Side-chain changes in a nanobody modelled against a Rhodococcus DUF4440 protein

The target was a DUF4440 domain-containing protein from an unclassified Rhodococcus, possibly one domain of a longer chain. The site comprised a helix, the loop following it, and nearby strands and loops.

Target sequence: MAIEHVIGLEKALLDPATRSSQTELDRLLDPSFEEIGASGRLWTRREMIAALIDAPESEPIKSANFNGRRIADDIVHVTYETWHEDRHARRSSWWRRVDAGWTLLFHQGTPIQAVARKRSADIKTALPR

Starting nanobody: QVQLVESGGGLVQTGDSLRLSCAASGRTLDVYLMGWFRQAPGKERELVAAIDDFFGPAYYADFAKGRFTISRDNAKNMLYLRMSSLKPEDTAVYYCAAKIPSGEKATVETFNYWGQGTQVTVSS

This is the structural model for those sequences.
């Protein structure tokens, strides 16, 4: 179905072979694609493709907990989590149906930080910062 | 144009840990692929680790995997390299560097901006 197909495309974008391929990135990224980086900076499609090609070869990104929702006839929203070493993030992607398939319209990763278990309990009684 | 200043180097013993810092000014680090390089006496400068703005994979050279961790603090505009289980062969000048995304694979030749370096010496 469309949701499972789109999740498959999201997983393909995590593959180092796809992330280093101009041809695959051109196929999968919508002409209007944007991403919000960890800093809050908005990255354009062209900037993002350049950044991905620039990157040194890396270990595969581990991922899990994929959830897809059909928001509109032509929009699928995907959420999931990734892990690479000590870096853990929750990710949100919006995919748009185009003629022959689906393209990624928007992506954002948000860090998930480890919190000491004692401090997690303390946080329930402390003022937020 | 970004200016980069490394600190935190010094003399340590085999097995010790050390954290290098790189303070950036003139531009925020989020626009760059950021990297740490090192150069041992008589050897070529080599990439140690790299990190971008996306929480994607950090890159590590084989000698660094499992021992070194690259990170950054956007609020302080700082890049870090935590080094653990240090060995005498890790003795080198360590450089912070920044690359403008260009569609060219990251190498020592394609990084645009460099710090002055900080010496790390690991004794037996």
């Amino acid at each position: 179905m469309a949701i499972e197909h789109v999740i498959g495309l999201e997983k393909a974008l995590l593959d180092p072979a796809t992330r280093s391929s101009q041809t695959e990135l051109d196929r999968l990224l919508d002409p209007s694609f944007e991403e919000i980086g960890a800093s809050g900076r908005l990255w354009t499609r062209r900037e993002m493709i350049a950044a991905l090609i620039d990157a040194p070869e890396s270990e595969p990104i581990k991922s899990a907990n994929f959830n897809g929702r059909r928001i509109a006839d032509d929009i699928v929203h995907v959420t999931y989590e990734t892990w690479h070493e000590d870096r853990h993030a929750r990710r949100s992607s919006w995919w748009r149906r185009v003629d022959a398939g689906w393209t990624l319209l928007f992506h954002q990763g948000t860090p998930i930080q480890a919190v000491a278990r004692k401090r997690s309990a303390d946080i329930k009684t402390a003022l937020p910062r | 144009q970004v200016q980069l200043v490394e600190s935190g180097g010094g003399l340590v013993q085999t097995g010790d840990s050390l954290r290098l810092s790189c303070a950036a000014s003139g531009r925020t680090l989020d626009v760059y692929l950021m990297g740490w390089f090192r150069q041992a006496p008589g050897k070529e400068r080599e990439l140690v680790a790299a990190i971008d703005d996306f929480f994607g994979p950090a890159y590590y050279a084989d000698f660094a995997k499992g021992r070194f961790t690259i990170s950054r603090d956007n609020a302080k505009n700082m890049l870090y390299l935590r080094m653990s289980s240090l060995k005498p062969e890790d003795t080198a000048v360590y450089y912070c560097a920044a690359k403008i995304p260009s569609g060219e694979k990251a190498t020592v030749e394609t990084f645009n901006y460099w710090g002055q370096g900080t010496q790390v010496t690991v004794s037996s």

Residues are numbered sequentially along each chain, not by an antibody scheme. Nothing was measured: every structure and outcome here was a computed prediction.

Initially, the binder's CDR2 loop lay against target Ala38, Ser39, Trp43 and Arg91, while CDR3 met the helix around target Ala50 and Asp54. Each variant was made from, and compared with, the best design so far, called the incumbent.

The first variant combined V31S and F55P. Binder Val31 had touched target Arg41, and Phe55 had rested on target Ala38, Ala89 and Pro111, its backbone hydrogen-bonded to Arg91. When these changes were applied, predicted binding weakened greatly. No reliable pose emerged, so contacts could not explain the loss, though proline may have distorted CDR2.

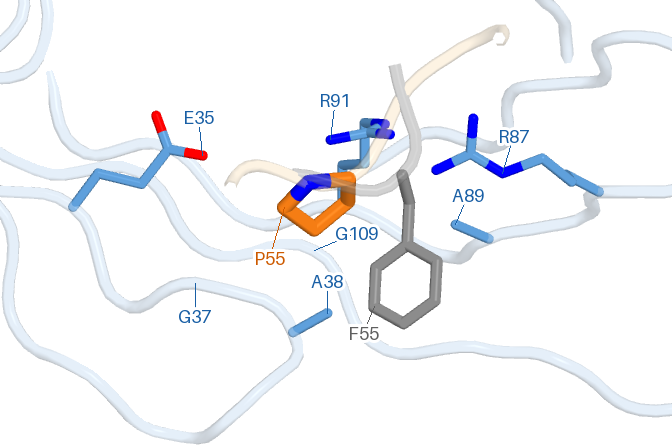
F55P overlaid on the earlier pose near target Ala38, Ala89 and Arg91, with the old side chain gray, the new one orange and target residues blue. Dashes in these pictures mark polar contacts in a single prediction; some don't hold up in repeat predictions, and the text doesn't count them.

Next came D53V with G103Y. Binder Asp53 had hydrogen-bonded to target Ala38, Ser39 and Trp43, and the Gly103 backbone to target Asp54. This pair tended to worsen modelled binding severely. The binder could not be placed with confidence, leaving the cause unclear, and the starting design remained the incumbent.

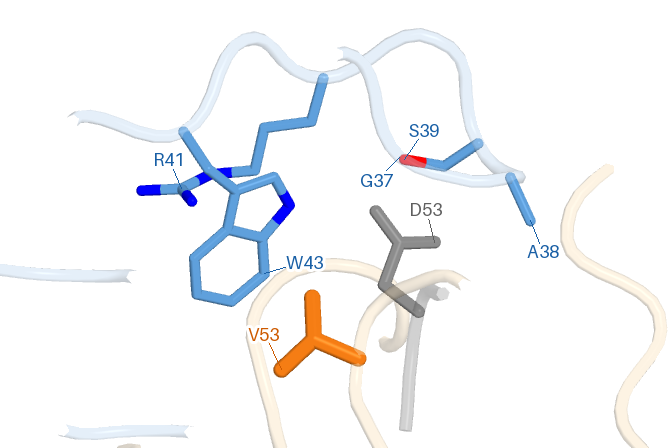
D53V overlaid on the earlier pose near target Ala38, Ser39 and Trp43.

P57L and E104K changed binder Pro57, which had touched target Ser58, Ile61 and His84, and Glu104, whose backbone bonded to target Asp54. Predicted affinity went up, and both changes were carried forward. The pose shifted, with Leu57 against Ile61 and His84 and Lys104 keeping the backbone bond. Leucine may have fitted that patch better, or lysine may have suited the acidic surroundings; neither was tried alone.

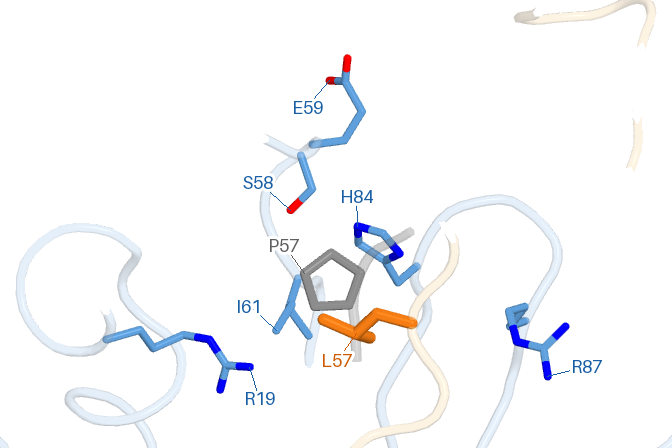
P57L beside target Ser58, Ile61 and His84.

Y32W came with K105N. Binder Tyr32, in CDR1, had lain against target Trp43, Ala51 and Asp54, and Lys105 against target Ala55 and Pro56. With these changes applied, predicted binding weakened. Trp32 added contact with Ala55 and a hydrogen bond to Asp54, but Asn105 only grazed the target. Losing lysine's reach may have outweighed those gains.

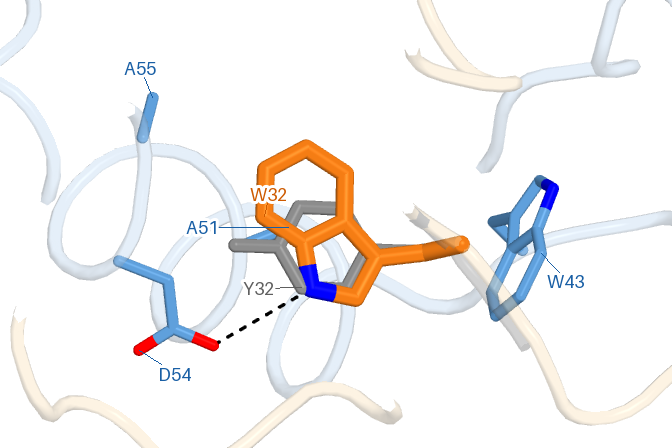
Y32W beside target Trp43, Ala51, Asp54 and Ala55.

D53Q lengthened and neutralized binder Asp53, whose side chain bonded to target Ala38, Ser39 and Trp43. This change tended to leave modelled binding about the same, and it was not kept. Gln53 lost those side-chain bonds but made backbone bonds to Ala38 and Ser39, suggesting that the carboxylate was dispensable in this design.

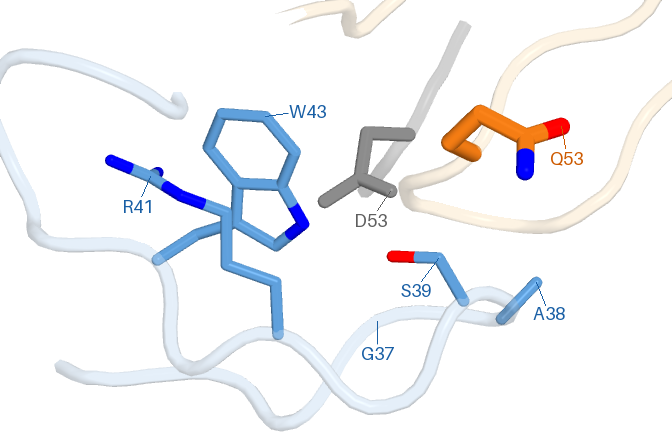
D53Q beside target Ala38, Ser39 and Trp43.

P101L and G103M both altered CDR3, where Pro101 had touched target Trp43 and Glu47, and Gly103 had offered only a backbone bond to target Asp54. Predicted affinity rose, making this the incumbent. Leu101 also reached target Ala50 and Ala51, Met103 lay on Ala50 and Ile53, and binder Tyr32 gained a hydrogen bond to the Ala51 backbone. The larger side chains probably covered more of the helix's nonpolar surface.

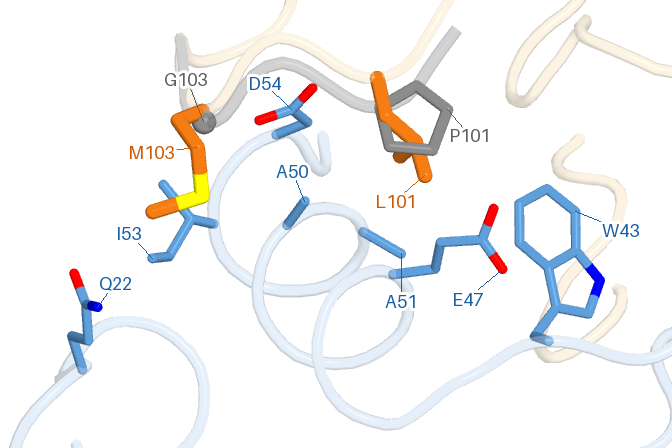
P101L and G103M beside target Glu47, Ala50, Ala51 and Ile53.

F55W enlarged binder Phe55, which by now sat among target Leu14, Glu35, Ile61, Arg91 and His107. When it was applied, predicted binding strengthened, and the change was kept. Trp55 occupied the same pocket and hydrogen-bonded to Glu35, while binder Asp53 exchanged several loop contacts for a salt bridge to target Arg41. The indole likely helped by pairing an aromatic surface with a donor that phenylalanine lacks.

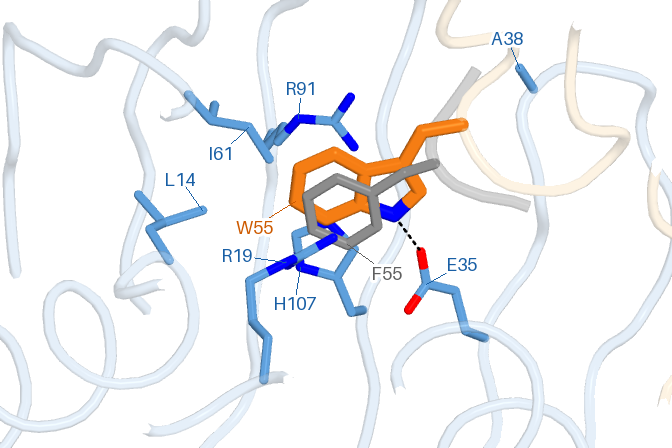
F55W among target Leu14, Glu35, Ile61, Arg91 and His107.

W55R and G56S replaced that tryptophan and binder Gly56, whose backbone bonded to target Arg87. The pair tended to worsen modelled binding sharply. Arg55 formed a salt bridge with target Glu35 but left Leu14 and Ile61 and approached the positive Arg91, while Ser56 made only glancing contact. Repulsion, lost packing and reduced loop flexibility could each have contributed.

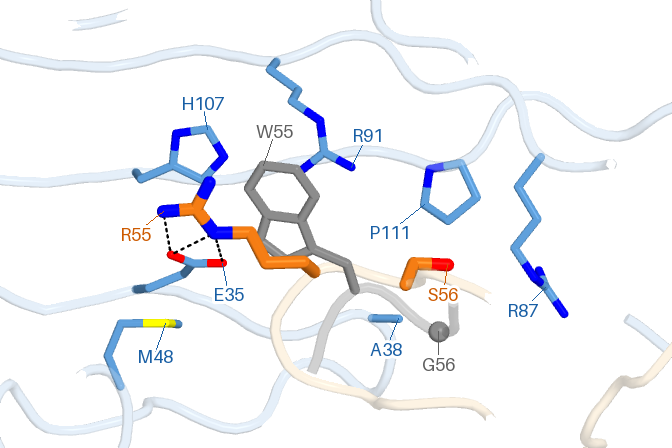
W55R and G56S near target Glu35, Arg87 and Arg91.

F54W was paired with L101Y. Binder Phe54 had nestled among target Glu35, Trp43, Met48, Ala51 and Leu52, and Leu101 against target Glu47, Ala50 and Ala51. Predicted affinity fell steeply. Trp54 kept its neighbours and added a bond to Glu35, but Tyr101 lost Ala51, and binder Tyr32 lost its bond to that residue. Either larger side chain may have crowded the helix.

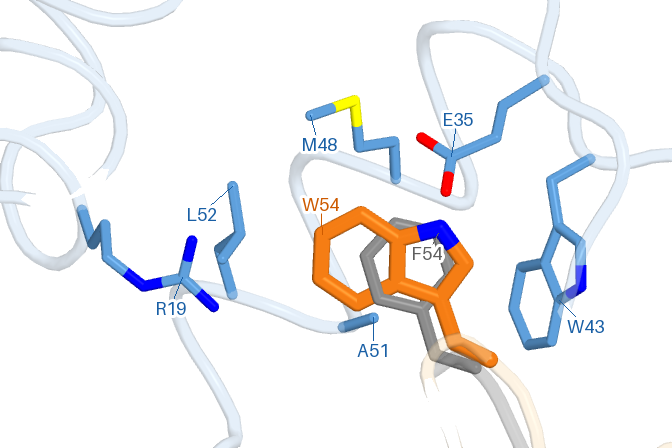
F54W among target Glu35, Trp43, Met48 and Leu52.

Y32R changed binder Tyr32, then touching target Trp43, Ala51 and Asp54 and bonded to the Ala51 backbone. With it applied, predicted binding weakened greatly. Arg32 kept Trp43 but lost the helix and lay near target Arg41, where like charges probably added to the cost.

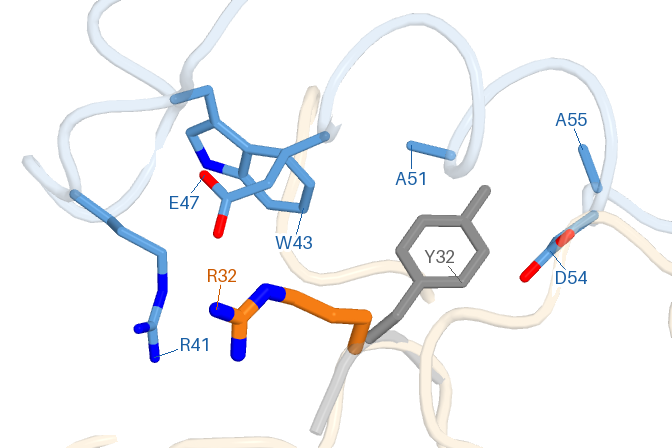
Y32R near target Arg41, Trp43 and Ala51.

L101P and K104G replaced binder Leu101, on the target helix, and Lys104, backbone-bonded to target Asp54. Together they tended to make modelled binding much worse. Gly104 kept its bond, but Pro101 scarcely reached the target and binder Met103 lost its own bond to Asp54, suggesting that CDR3 had loosened.

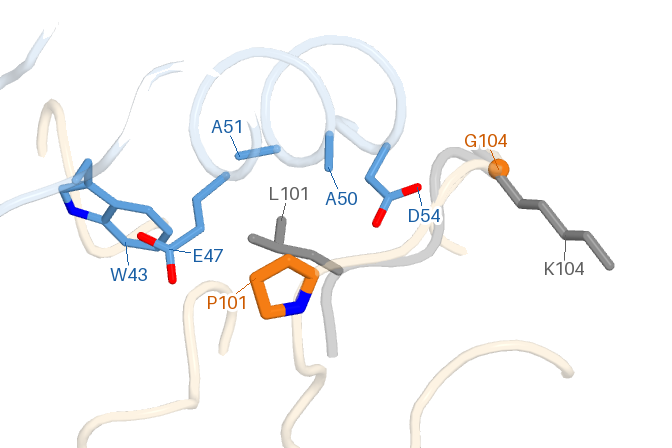
L101P and K104G near target Glu47, Ala50 and Asp54.

L101P was then tried alone, replacing the leucine that met target Glu47, Ala50 and Ala51. Predicted affinity went down, though less steeply. Pro101 merely brushed target Ala50 and Asp54, and binder Tyr32 lost its bond to Ala51. This suggested that leucine mattered in itself, and that glycine at 104 had added a penalty, perhaps through flexibility or lost charge.

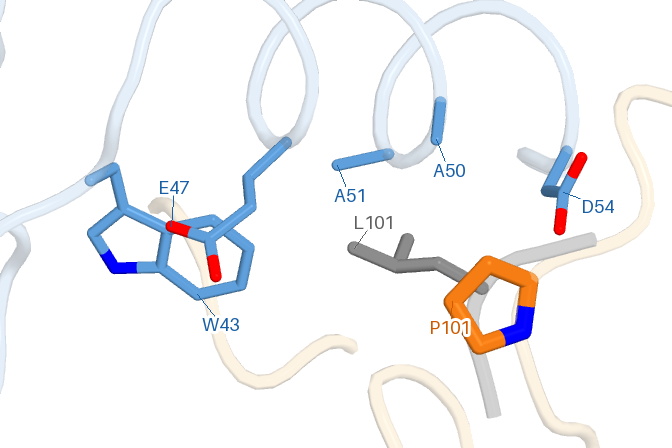
L101P near target Glu47, Ala50, Ala51 and Asp54.

Y32I put a branched aliphatic group in place of the binder ring that spanned target Trp43, Ala51 and Asp54. When it was applied, predicted binding weakened severely. Ile32 touched only Trp43. As with arginine, losing the helix contacts and the bond to Ala51 was the likely cost.

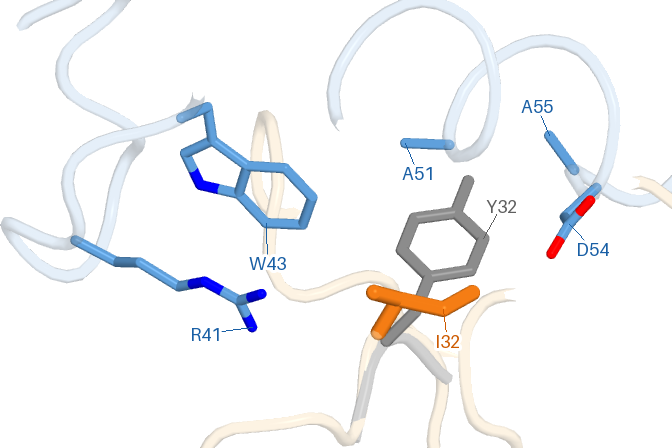
Y32I near target Trp43, Ala51 and Asp54.

I51V accompanied L101F. Binder Ile51 had only grazed target Arg87, while Leu101 lay along the helix. The pair tended to worsen modelled binding greatly. Val51 remained peripheral, and Phe101 kept leucine's partners and added target Trp43, which binder Tyr32 ceased to touch. The ring may have displaced its neighbour, but the contacts did not clearly explain so large a loss.

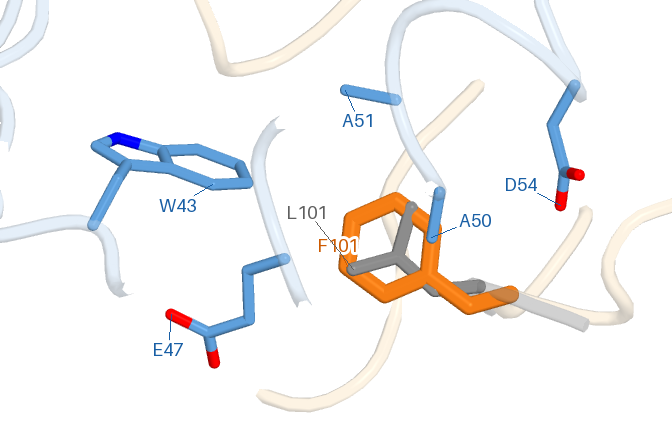
L101F near target Trp43, Glu47, Ala50 and Ala51.

L101R placed a charge where binder Leu101 met target Glu47, Ala50 and Ala51. Predicted affinity dropped sharply. Arg101 lost Ala51 and touched Glu47 without forming a salt bridge, probably a poor exchange for leucine's compact nonpolar fit.

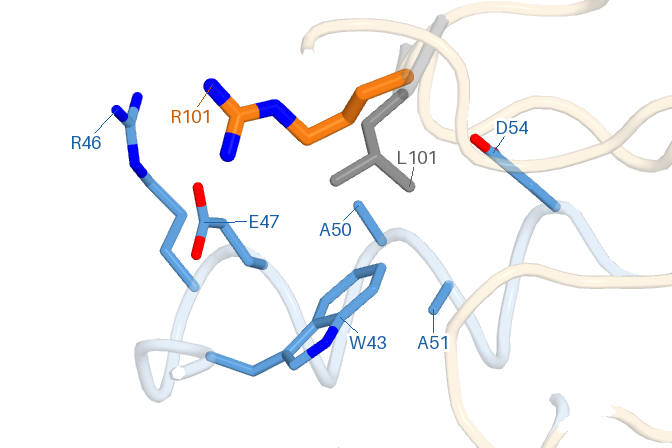
L101R near target Glu47, Ala50 and Ala51.

The best design overall carried F55W, P57L, P101L, G103M and E104K. It was predicted to bind far better than the starting nanobody, with a confidently modelled interface.

Final nanobody: QVQLVESGGGLVQTGDSLRLSCAASGRTLDVYLMGWFRQAPGKERELVAAIDDFWGLAYYADFAKGRFTISRDNAKNMLYLRMSSLKPEDTAVYYCAAKILSMKKATVETFNYWGQGTQVTVSS

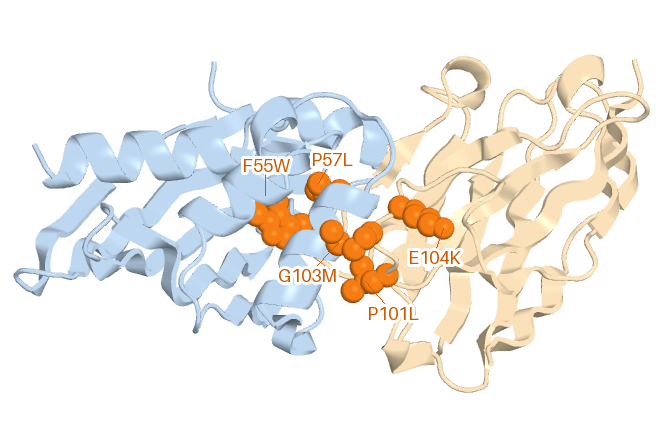
The final complex, with the target pale blue, the binder pale orange and the side chains changed from the start as orange spheres.

In CDR2, the predictions favored tryptophan at binder position 55, filling the pocket by target Leu14 and Ile61 while bonding to Glu35. It was flanked by Phe54 against target Trp43 and Met48, Gly56, and Leu57 against target Ile61 and His84, although none of these was tested alone. Binder position 53 tolerated glutamine in an earlier design.

Along the target helix, the predictions favored binder Tyr32, bridging target Trp43 and the Ala51 backbone, and a medium-sized aliphatic side chain, leucine, at 101. Binder Met103 extended that nonpolar cover, while Lys99 and the CDR3 backbone held target Asp54. The changes to avoid in the binder were arginine or isoleucine at 32 and proline or arginine at 101. Paired changes also argued, less directly, against aromatic rings at 101, proline or arginine at 55, and glycine at 104.